Q: The target is a halobacterial output domain-containing protein from Halorubraceae, possibly just one domain of it: MSVTATGHAESPSQAVVEAVAEREGVDPTDLTVPLYDAVDPEALDAVVQEALKYDDPSFRIEFRYYGYTISVSADGSVEVSETA

The starting antibody Fv, numbered sequentially along each chain, is: VH: EVQLQESGPSLVKPSQTLSLTCSVTGDSVSNDNWSWIRKFPGNKLEYMGYINPEGKTYYHPSLKSRISITRDTSKNQYYLQLNSVTTEDTATYYCASDVEDVWGAGTTVTVSS VL: DIVLTQSPATLSVTPGDSVSLSCRASQSVNFHLHWYQQKSHESPRLLIKYASVLVSGIPSRFSGSGSGTDFTLSINSVETEDFGMYFCQQQFSRTQTFGGGTKLEIK

Computed backbone of the complex, before any changes:
Amino acid sequence: MSVTATGHAESPSQAVVEAVAEREGVDPTDLTVPLYDAVDPEALDAVVQEALKYDDPSFRIEFRYYGYTISVSADGSVEVSETA
Amino acid sequence: EVQLQESGPSLVKPSQTLSLTCSVTGDSVSNDNWSWIRKFPGNKLEYMGYINPEGKTYYHPSLKSRISITRDTSKNQYYLQLNSVTTEDTATYYCASDVEDVWGAGTTVTVSS
Amino acid sequence: DIVLTQSPATLSVTPGDSVSLSCRASQSVNFHLHWYQQKSHESPRLLIKYASVLVSGIPSRFSGSGSGTDFTLSINSVETEDFGMYFCQQQFSRTQTFGGGTKLEIK
């Protein structure tokens, strides 16, 4: 079952960390796998910030992190799903 | 309790390969991101890279052409190999657990002819 | 690389004084900023993780604050065992970096 979290974090990379921590039922500081092991957080933030300028509804970045499939949209929203 | 201990030569000649071993106790070398960090004379610290639980590595871009981090799960050890060293590689080398935030005691390596 | 600038380079104090150490990042690292202590002939010891989370077993006189680019480590009532080097580290980027350190020494 996928769960969508709209982040109020200051950046897309932070929104991803917060969404995964929520799924895990832990504080973000208790996650044991850093985001940079899955994706370059600086690059993720930069690409999403550029996509926000164009408000492209088809824009998505998708990657695996912490055993989840993560999808980040142009508006900065984050979807976290488990793929069976 | 996780403990790390570095071992290897204290003196290496320029152009040779520096090889260090980190022995891990209290956890499996397959369970963490295991890193190498070095401290230069003058107290500057440099994060060199890591090996993750899947055996994938990540290296600092300035070192990528000459660094290798590997592991031996049967010995519960992981290794640093740094090729083509120069006197600029003289430093104290630490192994560390990124998740447990525990460091080894460090081993000082001098690169000198 | 994300540059971490620590100030002051040296801080001379008397036991009992309260002090603050600064770490500034060249770009935002959000809260991914950690503080280490390294005493002579010892390995680095983590004090504060994620800008403000006190590590279990570290005395409560240590505290951290800040986010983004501007971070502070505070020590209330310095004790004799606190003298040594203090480093900040960012773990926002895979290319992790450290500050140049602050030496806390007895006046």

A: Every structure here, and every verdict on whether an edit strengthens, weakens or maintains binding, is computed rather than measured.

Q: With the starting design as the reference, the first variant is VH N52K. The asparagine sits in CDR-H2 and hydrogen-bonds to target D37. What does lysine do?

A: Computed binding goes down, and the starting design remains the reference. The variant has no reliably predicted binding position, so its contacts are unknown. Lysine could in principle pair with aspartate, but its long side chain may overshoot a partner that the short amide reaches neatly.

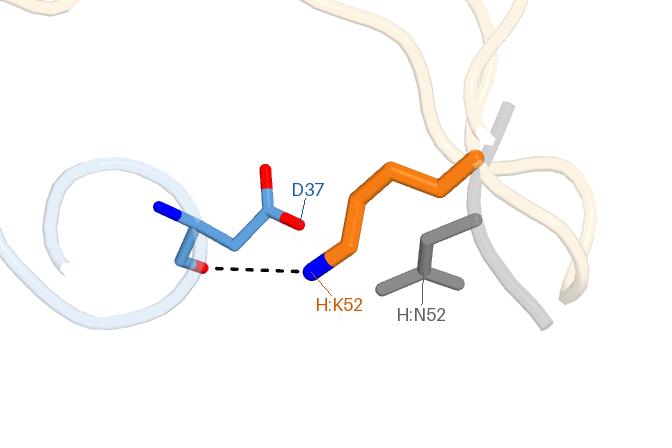
VH N52K beside target D37, with the old side chain in gray, the new one in orange and target residues in blue. Throughout, dashed lines are the polar contacts of just the one model drawn; a bond that most other predictions lack is treated as absent in the text.

Q: What about VH N52Y, which trades the same bond to target D37 for an aromatic ring with a hydroxyl?

A: This also sends computed binding down, with the complex left uncertain. Tyrosine can donate a hydrogen bond, but from much farther out, so it probably cannot take over the amide's role.

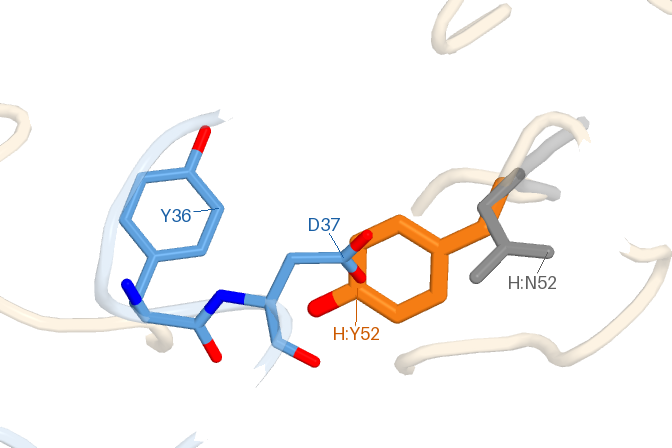
VH N52Y, overlaid on the reference complex, near target Y36 and D37.

Q: Next comes VL H32T/Y50L. H32 in CDR-L1 grazes target Q14, and Y50 in CDR-L2 rests against target T29. How does the pair fare?

A: Computed binding goes down, and no dependable arrangement emerges. Both edits swap a flat ring for a smaller, branched side chain, which may leave the target less surface to lean on. Since they come together, neither can be singled out.

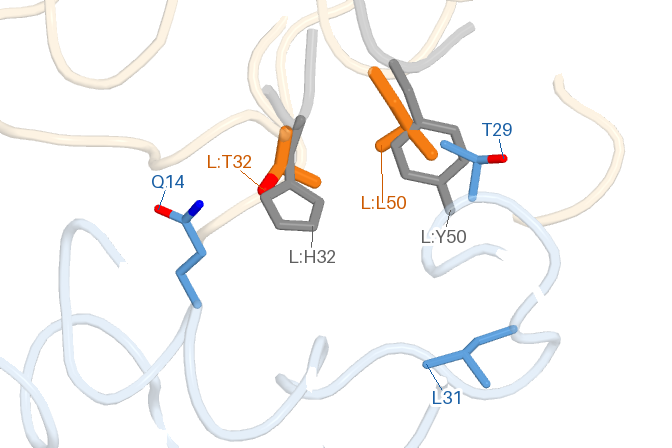
VL H32T/Y50L with target Q14, T29 and L31.

Q: VL R94 in CDR-L3 lies against target Y36 and hydrogen-bonds to its backbone. What happens with R94Y?

A: Down goes computed binding, and the variant's placement is unclear. Arginine offers a flexible stalk for packing and a tip that can donate to a backbone carbonyl. A rigid ring probably cannot do both jobs here, and it gives up a positive charge facing an acidic target.

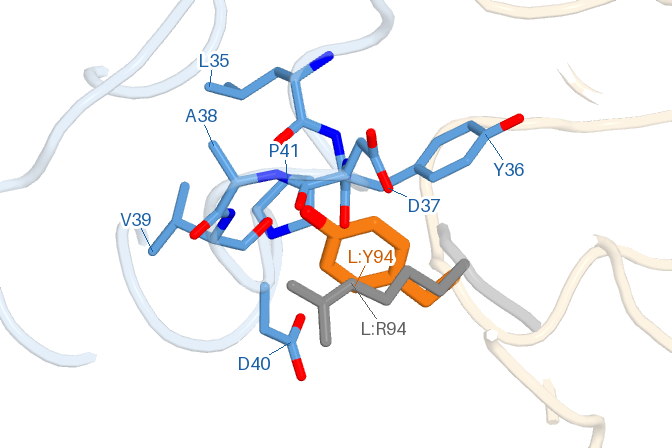
VL R94Y, overlaid on the reference complex, along target L35 through P41, including Y36.

Q: VH Y50 in CDR-H2 presses against target Y36 and D37 and hydrogen-bonds to D37. Does Y50W change anything?

A: Computed binding goes down, with no trustworthy picture of the new contacts. Tryptophan is still aromatic, but it is wider and lacks the hydroxyl. Its ring NH is likely in the wrong place to serve target D37.

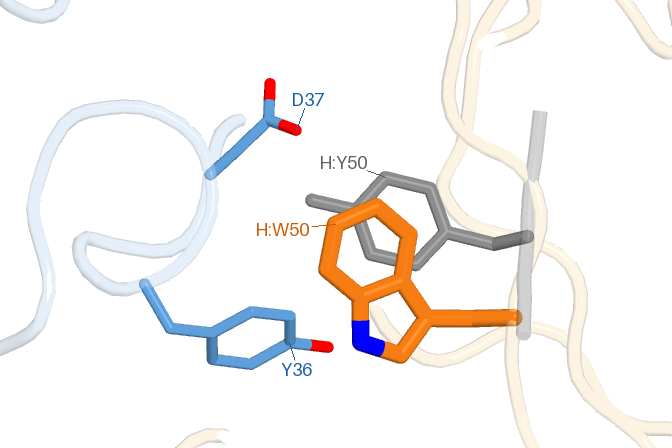
VH Y50W next to target Y36 and D37.

Q: VL S93, in CDR-L3, hydrogen-bonds to target E42. What is the result of S93H?

A: The edit brings computed binding down and leaves the binding position unresolved. Histidine can bond to glutamate, but its ring may be too large to do so from where the serine sits.

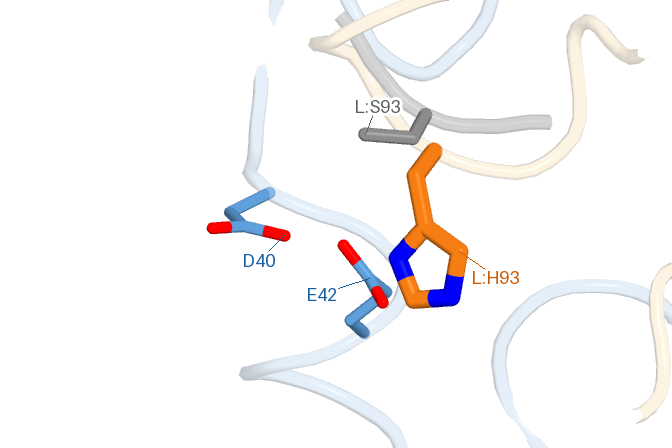
VL S93H, overlaid on the reference complex, near target D40 and E42.

Q: And VL S93G, which removes the side chain of that partner for target E42?

A: Again computed binding goes down, without a credible model of the complex. Glycine has no hydroxyl and may loosen the loop. Taken with histidine, this suggests the position needs a side chain that is both small and able to donate a hydrogen bond.

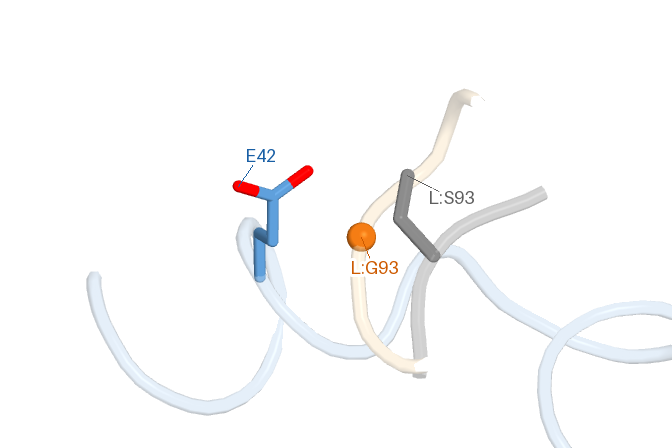
VL S93G, overlaid on the reference complex, opposite target E42.

Q: Its neighbor VL F92 nestles against target S13, P41 and E42. What follows from F92P?

A: Computed binding goes down, and where the variant sits is in doubt. Proline lacks the broad ring that spans those target residues. It also constrains the backbone, which could displace VL S93 and R94 just beyond it.

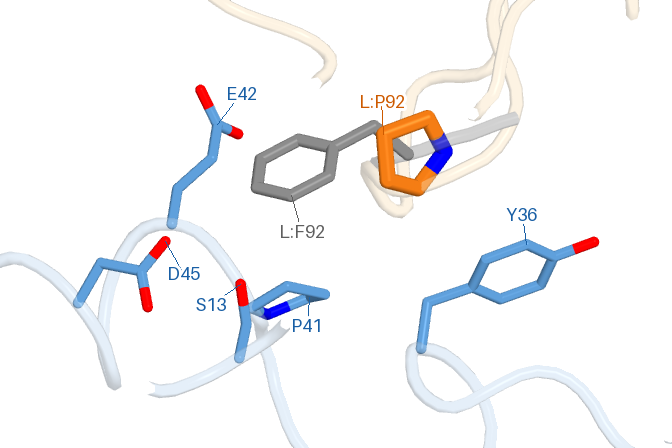
VL F92P, overlaid on the reference complex, with target S13, Y36, P41, E42 and D45.

Q: VH N52D keeps the shape of the asparagine that bonds to target D37 but alters its chemistry. What is the outcome?

A: With aspartate, computed binding goes down and the complex cannot be placed with confidence. Matching the size is apparently not enough. The edit replaces a donor with a negative charge facing target D37, which already has the acidic VH E54 close by.

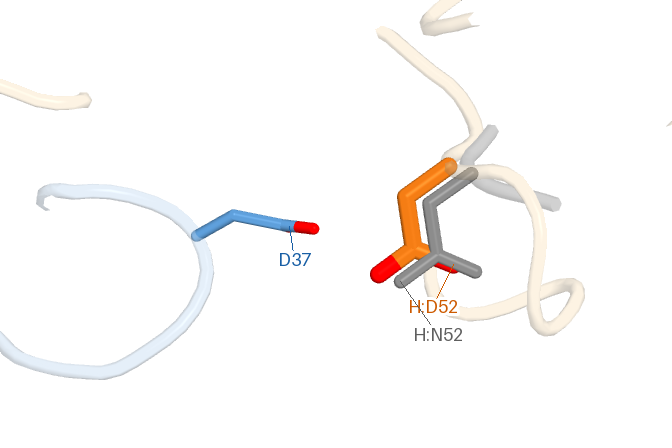
VH N52D, overlaid on the reference complex, facing target D37.

Q: VL R94W puts tryptophan in place of the arginine that contacts target Y36 and its backbone. How does that compare?

A: It takes computed binding down, and the new contacts cannot be trusted. As with tyrosine, aromatic surface seems a poor substitute for arginine's reach, charge and backbone hydrogen bond.

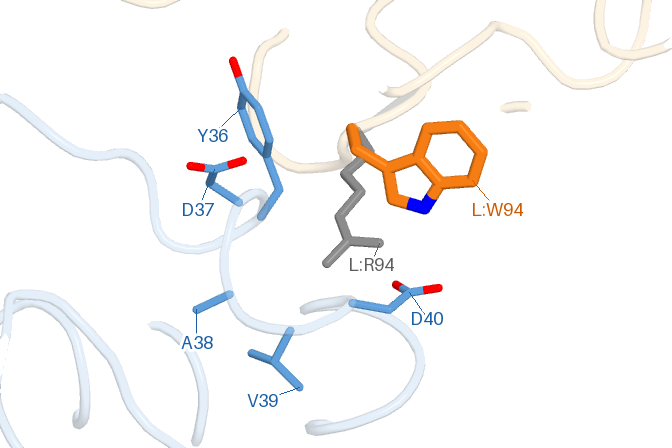
VL R94W, overlaid on the reference complex, beside target Y36, D37, A38, V39 and D40.

Q: What about VH N52I, with a compact hydrophobic side chain where asparagine bonds to target D37?

A: Computed binding goes down, once more with no settled arrangement. Isoleucine offers the carboxylate no hydrogen bond. Alongside lysine, tyrosine and aspartate, it points to a need for a short, neutral donor here. The starting design is still the reference.

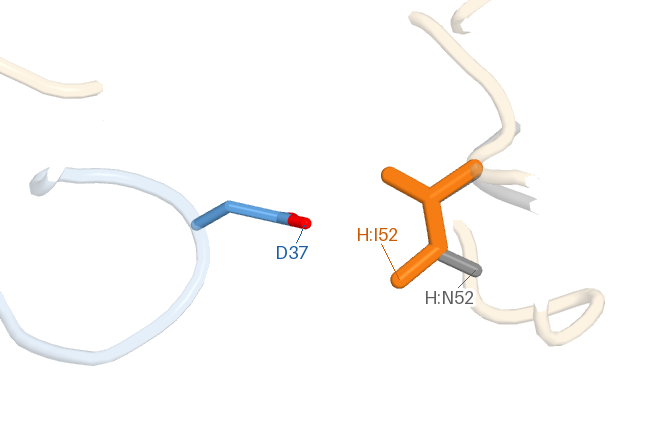
VH N52I, overlaid on the reference complex, close to target D37.

Q: VL Q91, in CDR-L3, makes only glancing contact with target Y36. What does Q91L do?

A: Computed binding goes up, and this variant becomes the reference. Leucine likewise only brushes target Y36, so the contacts do not explain the gain. Possibly a nonpolar side chain sits more comfortably near that ring than an amide with no hydrogen bond to the target.

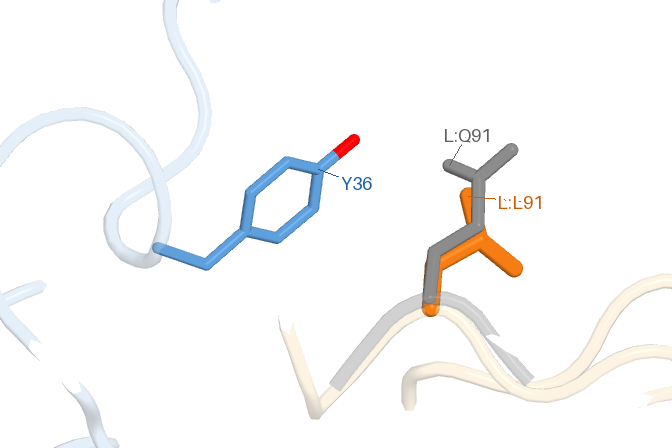
VL Q91L near target Y36.

Q: With VL Q91L in place, the next edit is VH D98Y in CDR-H3. The aspartate has just a faint contact with target Y36. What happens?

A: Computed binding goes up by a large margin, and the new reference carries both edits. The tyrosine lies against target T32 and P34, in a loop. Aromatic rings pack well on proline, which probably accounts for part of the gain. Removing a negative charge near an acidic target may help too.

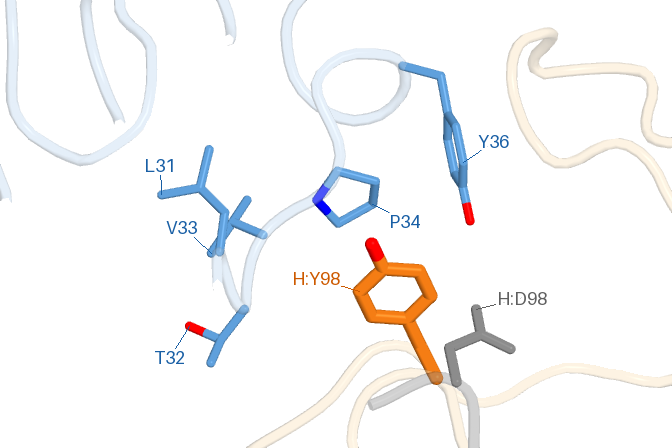
VH D98Y with target L31, T32, V33, P34 and Y36.

Q: Next door, VH V99 leans on target T32. How does V99I compare with the reference?

A: Computed binding stays about level, so the edit is not carried forward. Isoleucine meets target T32 as valine does, and its extra carbon apparently finds nothing more to grip.

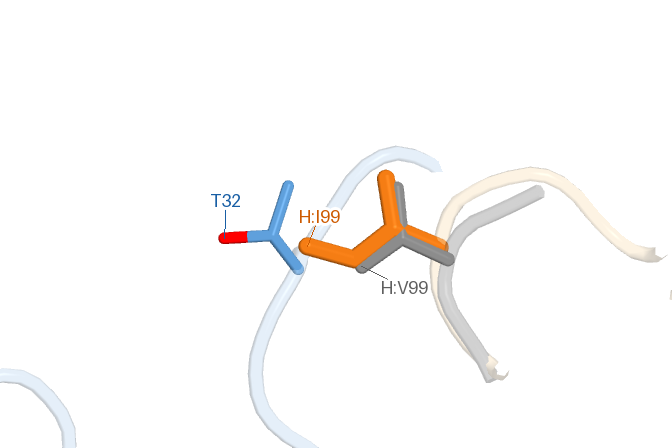
VH V99I against target T32.

Q: Now take VH N33Y/VL H32Y. VH N33, in CDR-H1, skims target P34, Y36 and D37, while VL H32 has no consistent target contact in the current reference. What do these tyrosines do?

A: Computed binding goes up, and the pair joins the reference. VH Y33 settles against target V33, P34 and D37, while VL Y32 just brushes target V17. Some packing disappears elsewhere: VH Y98 with target T32, VL N30 with target Q14, and VL V53 with target T29. Added ring surface around target P34 is a plausible reason for the net gain, but neither edit appears alone, so the credit cannot be divided.

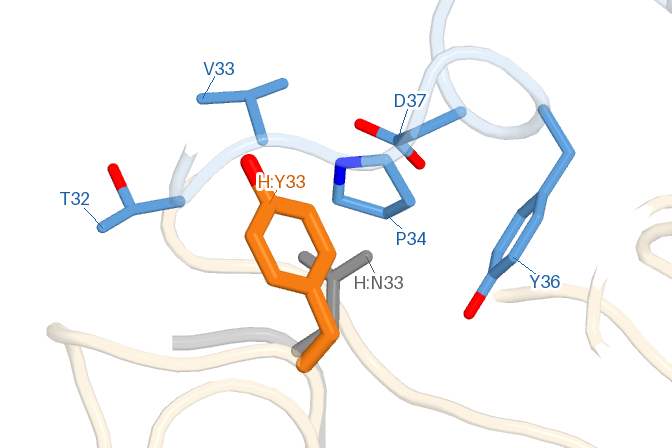
VH N33Y with target T32, V33, P34, Y36 and D37.

Q: Which design comes out best overall?

A: The one carrying VH N33Y/D98Y and VL H32Y/Q91L. Its computed binding is far above that of the start, and its interface is predicted with confidence.

Its sequence is: VH: EVQLQESGPSLVKPSQTLSLTCSVTGDSVSNDYWSWIRKFPGNKLEYMGYINPEGKTYYHPSLKSRISITRDTSKNQYYLQLNSVTTEDTATYYCASYVEDVWGAGTTVTVSS VL: DIVLTQSPATLSVTPGDSVSLSCRASQSVNFYLHWYQQKSHESPRLLIKYASVLVSGIPSRFSGSGSGTDFTLSINSVETEDFGMYFCQQLFSRTQTFGGGTKLEIK

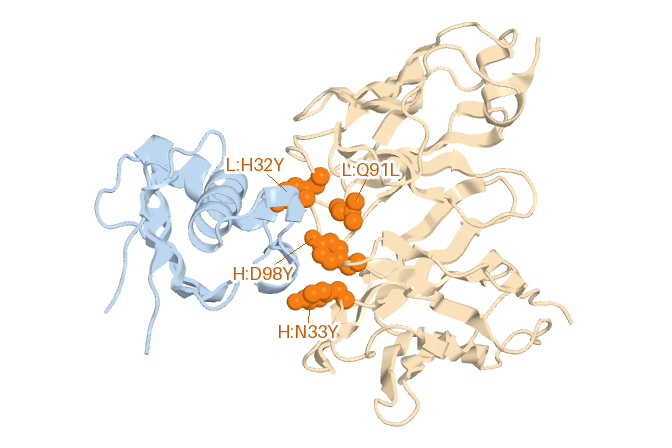
The whole final complex, with the target in pale blue, the binder in pale orange and side chains that differ from the start as orange spheres.

Q: What does this target want from a binder?

A: The predictions favor keeping well-placed hydrogen bonds around target Y36, D37 and E42. Target D37 takes a tyrosine hydroxyl from VH Y50 and a short, neutral amide from VH N52. Target Y36 is held by VL Q96 and by the long, positive VL R94, which reaches its backbone. Target E42 pairs with the small hydroxyl of VL S93 and with VL Q27, while the ring of VL F92 covers target S13, P41 and E42.

They also favor aromatic surface along the target's P28 to P34 stretch. VH Y98 and Y33 meet target P34, VL F31 meets target P28 and T29, and VL Y50 meets target T29. Either valine or isoleucine serves at VH 99 against target T32, and leucine is preferred to glutamine at VL 91.

The changes to avoid, by these predictions, are resizing or removing established hydrogen-bond donors, adding an acid opposite target D37, putting proline at VL 92, and shrinking VL H32 and Y50 together. The gains in computed binding come from giving nonpolar or aromatic side chains to positions that start out hardly engaging the target.